Shaping a minibinder against a response regulator

The target, a response regulator transcription factor from Comamonadaceae, presents a surface where nonpolar side chains lie among acidic and other polar groups. A binder has to cover the greasy parts without stripping water from charges that it cannot pair.

The target sequence is: MSLAIFLTEDNAIARAHLTQAVREFTGEELVGFATGEMDALTWLITHPDDWGLLILDLFLSDGHGLGVLAGCRVRKPSQKVVVVSNYATPDMRRRCLGLGADMVFDKITELDALMAYCVGLQQRAGLAQIHASSATD

The starting design, a helical minibinder of 89 residues, is: DALLFFGVSRTLKDIVNGEPPSFSSAAMREFVRRLRRDPAVQARELGLDSVEDVRALADLVERAANGEPPSDEMRRRARRLLDKQRRNL

Modelled complex:
Amino acid sequence: MSLAIFLTEDNAIARAHLTQAVREFTGEELVGFATGEMDALTWLITHPDDWGLLILDLFLSDGHGLGVLAGCRVRKPSQKVVVVSNYATPDMRRRCLGLGADMVFDKITELDALMAYCVGLQQRAGLAQIHASSATD
Amino acid sequence: DALLFFGVSRTLKDIVNGEPPSFSSAAMREFVRRLRRDPAVQARELGLDSVEDVRALADLVERAANGEPPSDEMRRRARRLLDKQRRNL
């Protein structure tokens, strides 16, 4: 079974790169995307069970990704939030992790690490699905 | 093209940090070939400001593919290109 990935990213070129990388490395299509804080929060509130991974850029067209991060701090243990940032300084990483981010990646230079994380989640989701469907048939 | 973006951005990071290339010479020569085929498209796709930036990128990647150790000049050029990507993406 698949990993449901939602993306927040305002920049269309960066969004295309992330979408393509997710497709190439995991075979997944994004379940959706948002370009602003309010649209992201609205989607997350109205689809509380429809995502397993949020890839969150902190700089959005309206508002700030820290607001989205804070808004989904309470979530299912299976739901992961990773932050991508052009400026993933030690202070910014600490701040995001303190707000409940599971990981922080540099958007330009750490895409390999981000994709490895996505593949790892996909494998865990796939194993959980296989275990659930193979139990007592 | 996500793979070209990933490949060249990682190569720039390797140069900036003075680290060995993450990709083989053959892979990096393929990156160079793709950069030079349509530099105007690549300027947009890679978040660079101009065709001249793409040509500078191709030069840096080719020098890395040839085993040239990163000089201070190479590291400064690579950093400037990464800064453009960060500003534009």

Every structure and every effect on binding described here is computed, and none is measured. Each trial mutates the template, meaning the best design so far, and is compared with it.

Trial 1 changes L to R at position 89, the binder's last residue. The leucine rests on target I13 and I108, and its backbone hydrogen-bonds to target K107. Predicted binding is reduced, and the variant cannot be placed on the target with confidence. A charged group probably suits those two isoleucines poorly.

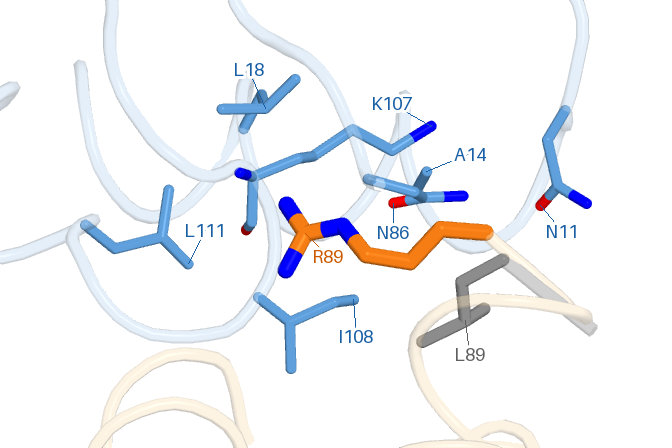
L to R at position 89, overlaid on the template's pose near target K107 and I108, with the old side chain gray, the new one orange and target residues blue. In every panel, a dashed line is a polar contact in that particular model; some don't hold up in repeat predictions, and the text doesn't count them.

Trial 2 changes F to Q at position 5, in helix 1, where the ring lies against target H17 and L111. The predicted effect is negative. No reliable binding arrangement emerges, which suggests that a polar amide cannot replace the ring's broad nonpolar face.

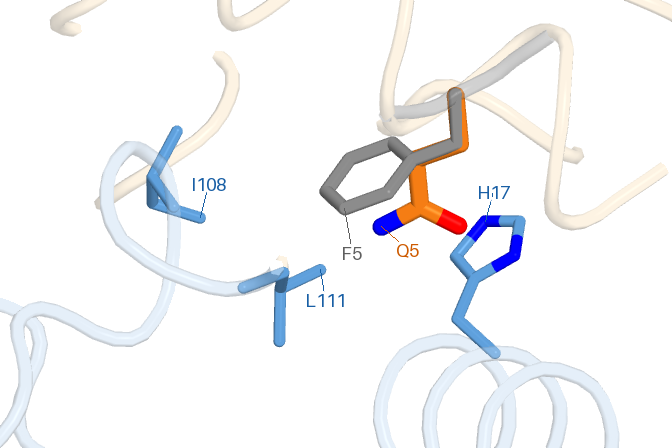
F to Q at position 5, overlaid on the template's pose beside target H17, I108 and L111.

Trial 3 changes L to H at both positions 3 and 89. The first leucine touches target F25 from helix 1, and the second covers target I13 and I108. This variant is expected to be a weaker binder, and its placement is uncertain. Both sites become more polar, but their effects cannot be separated.

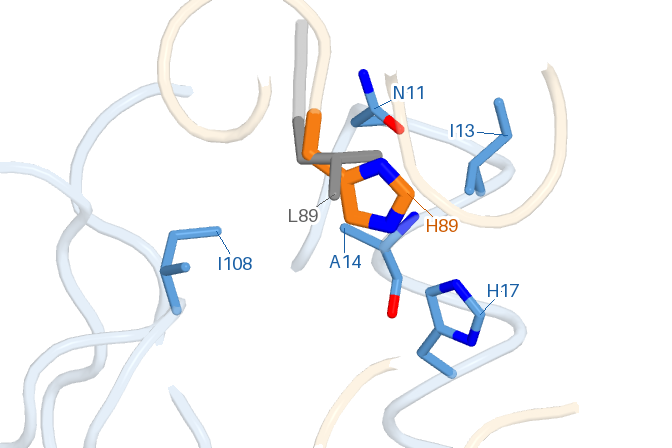
L to H at position 89, overlaid on the template's pose near target I13, A14 and I108.

Trial 4 combines Q to W at position 85, in helix 5, with L to Q at position 89. Both original residues contact target I108. The pair is inferior by the score and yields no dependable complex. The bulky tryptophan, the loss of leucine, or both could be responsible.

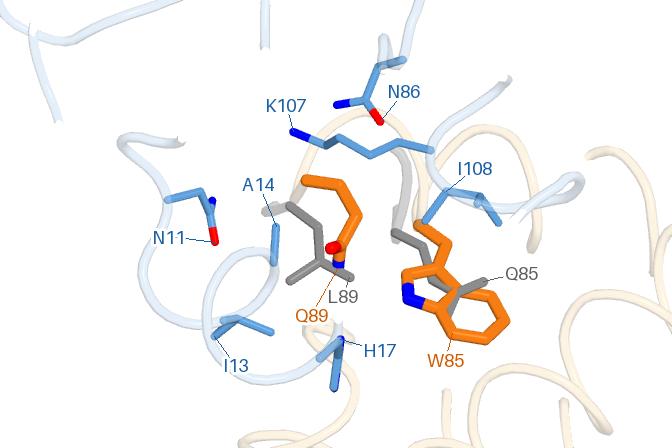
Q to W at position 85 and L to Q at position 89, with target I13, N86 and I108.

Trial 5 changes E to Y at position 45, in helix 3, where the binder's backbone hydrogen-bonds to target H17. Predicted binding is essentially unchanged, so the template stays. The bond persists, and binder Y45 and L89 both gain packing against H17. Extra contact evidently need not make a better design.

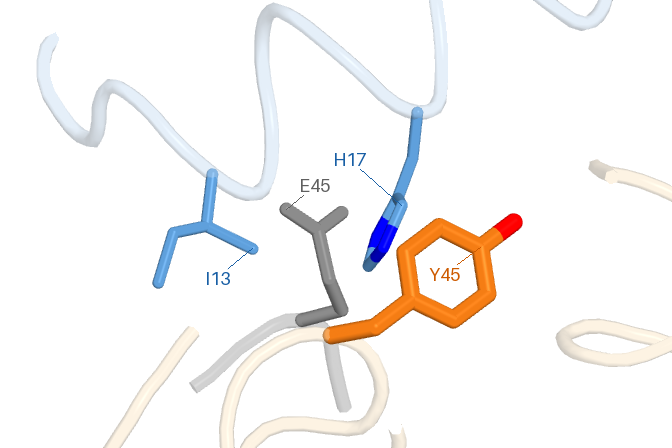
E to Y at position 45, with target I13 and H17.

Trial 6 changes F to K at position 6, in helix 1, where the ring sits against target L111 and D112. The predicted effect is negative, with no trustworthy pose. Although lysine might seem a natural partner for the aspartate, nonpolar cover for the leucine probably matters more.

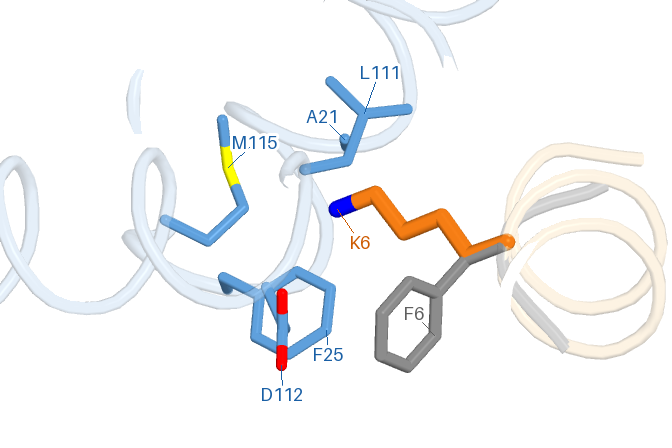
F to K at position 6, overlaid on the template's pose near target F25, L111 and D112.

Trial 7 changes R to S at position 86, in helix 5. The arginine forms a salt bridge with target D106, hydrogen-bonds with target N86 and leans on target Y87 and I108. Predicted binding is reduced, and the binder's position becomes unclear. Serine is uncharged and presumably too short to span these partners.

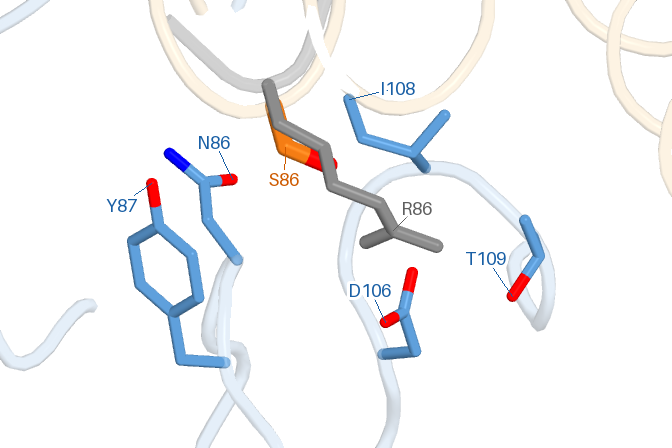
R to S at position 86, with target N86, Y87, D106 and I108.

Trial 8 changes E to S at position 45, returning to the backbone contact with target H17. The predicted effect is about neutral, and the mutation is not kept. The hydrogen bond survives again, as is reasonable for a bond that does not use the binder's side chain.

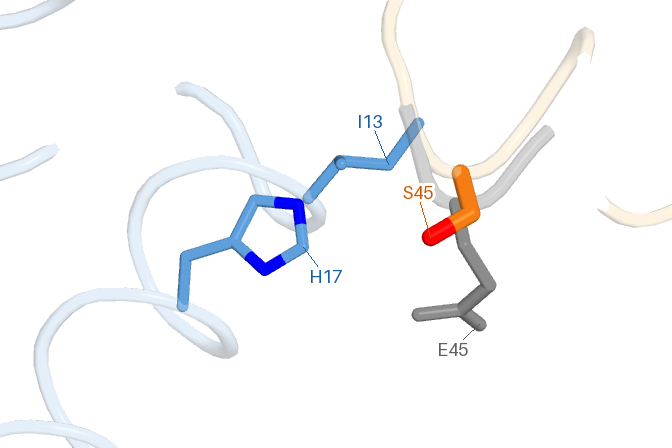
E to S at position 45, with target I13 and H17.

Trial 9 changes F to M at position 6, replacing the ring that meets target L111 and D112. Predicted binding is greatly improved, and this variant becomes the template. Methionine keeps both contacts and also reaches target F25. Nearby, binder R10 gains a hydrogen bond to the backbone of target T109, and binder K13 gains a salt bridge with target E110. A flexible chain that, unlike lysine, stays nonpolar may let the whole helix settle more snugly.

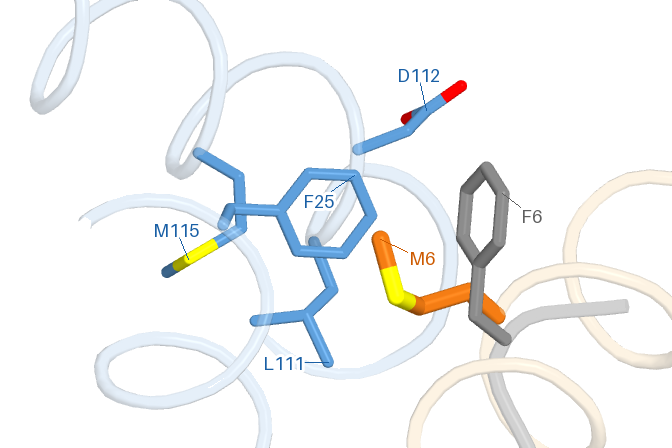
F to M at position 6, with target F25, L111, D112 and M115.

Trial 10 changes E to D at position 30, a helix 2 residue with no lasting target contact. The variant is superior by the score, so D30 joins M6 in the template. The shorter acid makes no steady contact either, and the interface does not explain the gain.

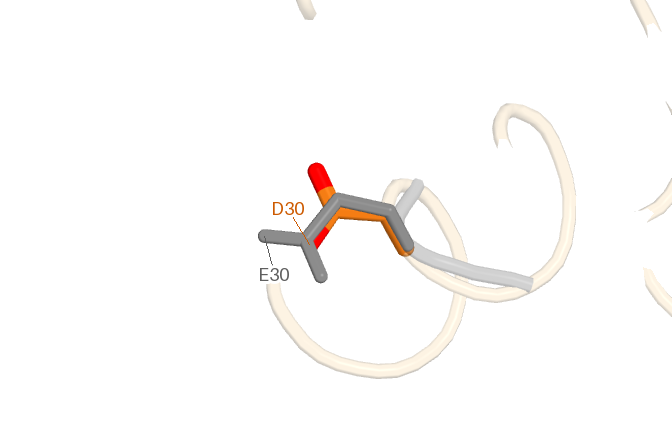
E to D at position 30, with no target residue near enough to draw.

Trial 11 changes R to E at position 44, in helix 3, where the arginine only grazes target I13. Predicted binding is about the same, and the template is retained. Glutamate grazes I13 too, while binder L3 picks up a contact with target F25 that the current template lacks. Charge seems to matter little at this peripheral position.

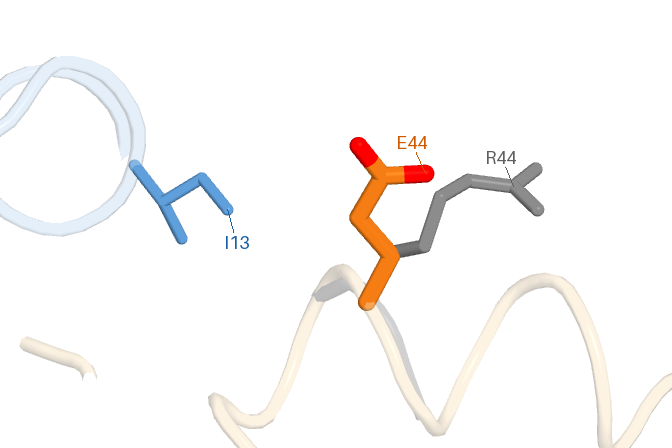
R to E at position 44, with target I13.

Trial 12 changes L to V at position 89, shortening the side chain that lies on target I13 and I108. The variant is expected to be a much weaker binder. Yet valine keeps those contacts and the backbone bond to target K107, and adds packing on target A14 and a backbone bond to target N11. The contacts alone do not account for the loss; perhaps leucine's reach and shape fill the space better.

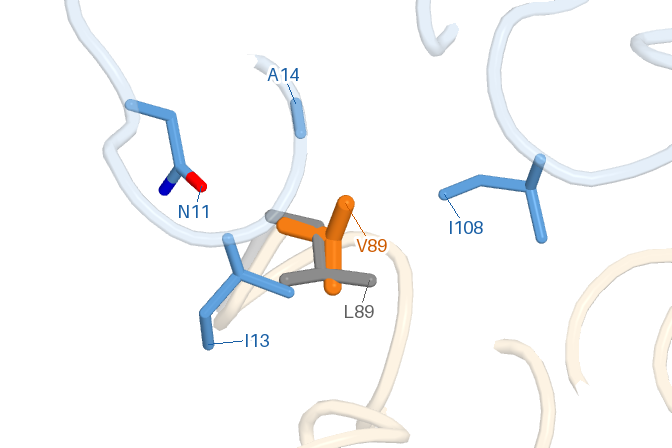
L to V at position 89, with target N11, I13, A14 and I108.

Trial 13 changes D to N at position 1, which brushes target H17 and Q20. Predicted binding is effectively unchanged, and the template stands. Asparagine makes the same faint contacts, so the side chain's charge appears unimportant here.

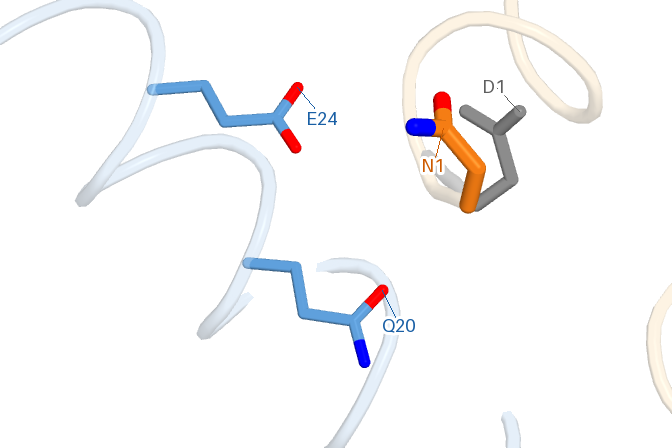
D to N at position 1, with target Q20 and E24.

Trial 14 pairs Q to H at position 85 with R to L at position 86. The glutamine touches target I108, while the arginine engages target N86, Y87 and D106. The predicted effect is strongly negative, and no convincing complex forms. Losing the arginine's polar bonds would fit trial 7, although the histidine may contribute.

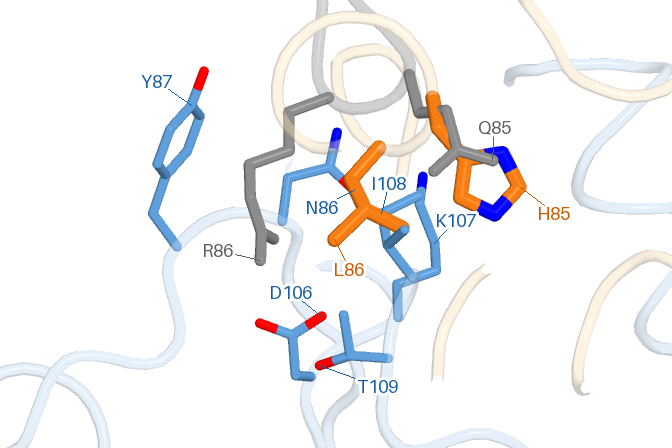
Q to H at position 85 and R to L at position 86, overlaid on the template's pose near target N86, D106 and I108.

Trial 15 combines L to K at position 3 with E to L at position 45. In this template L3 only skims target E24, and E45 has its backbone bond to target H17. The variant is roughly level by the score and is not adopted. Binder K3 lies against target F25, probably through its hydrocarbon stem, and binder L45 preserves the backbone bond.

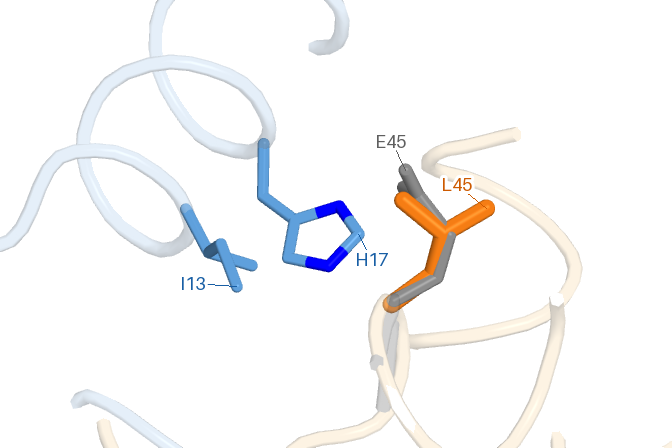
E to L at position 45, with target I13 and H17.

Trial 16 changes K to R at position 13, in helix 1, where lysine touches target T109 and pairs with target E110. The predicted effect is close to neutral, so lysine stays. Arginine reproduces both interactions, suggesting that either positive side chain serves.

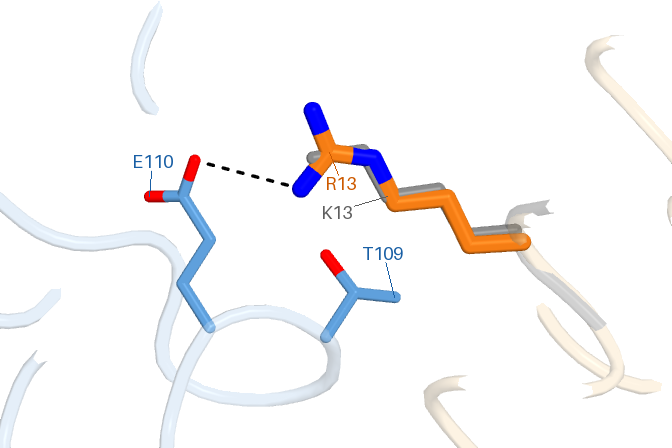
K to R at position 13, with target T109 and E110.

Trial 17 combines F to R at position 23, in a loop, with L to A at position 57, in helix 4. Neither original residue touches the target consistently. Predicted binding is improved, and both mutations are kept. Binder R23 forms a salt bridge with target D112, while A57 makes no steady contact. Binder L3 regains target F25, but binder R10 loses its hydrogen bond to target T109, and binder L82 its packing there. The new charge pair is a plausible cause, though neither mutation is tested alone.

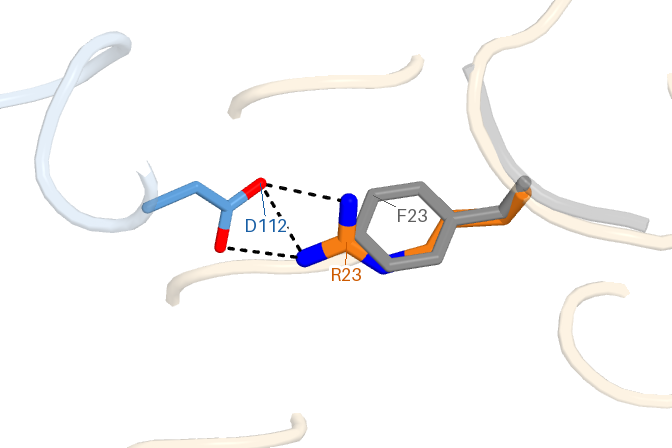
F to R at position 23, with target D112.

The best design overall carries F to M at position 6, F to R at position 23, E to D at position 30 and L to A at position 57. Its interface is modelled with confidence, and it is expected to be a much stronger binder than the start.

Its sequence is: DALLFMGVSRTLKDIVNGEPPSRSSAAMRDFVRRLRRDPAVQARELGLDSVEDVRAAADLVERAANGEPPSDEMRRRARRLLDKQRRNL

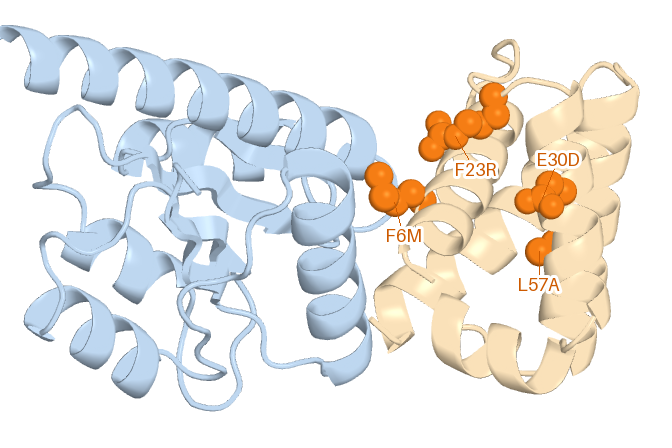
The final complex, with the target pale blue, the binder pale orange and side chains that differ from the start as orange spheres.

The predictions favor a binder that holds this target with helix 1 and its C-terminal end. In helix 1, they favor phenylalanine at position 5 against target H17, I108 and L111, and flexible, nonpolar methionine at position 6 against target F25 and L111. At the other end, they favor arginine at position 86 for target D106 and N86, and leucine at position 89 for target I13 and I108. Around this core, positive side chains at binder positions 10, 13 and 23 meet target E110 and D112, while binder positions 1, 44 and 45 tolerate the substitutions tried. The changes to avoid, by these predictions, are polar or charged replacements at positions 5, 6 and 89, removal of the arginine at 86, and even the modest step from leucine to valine at 89.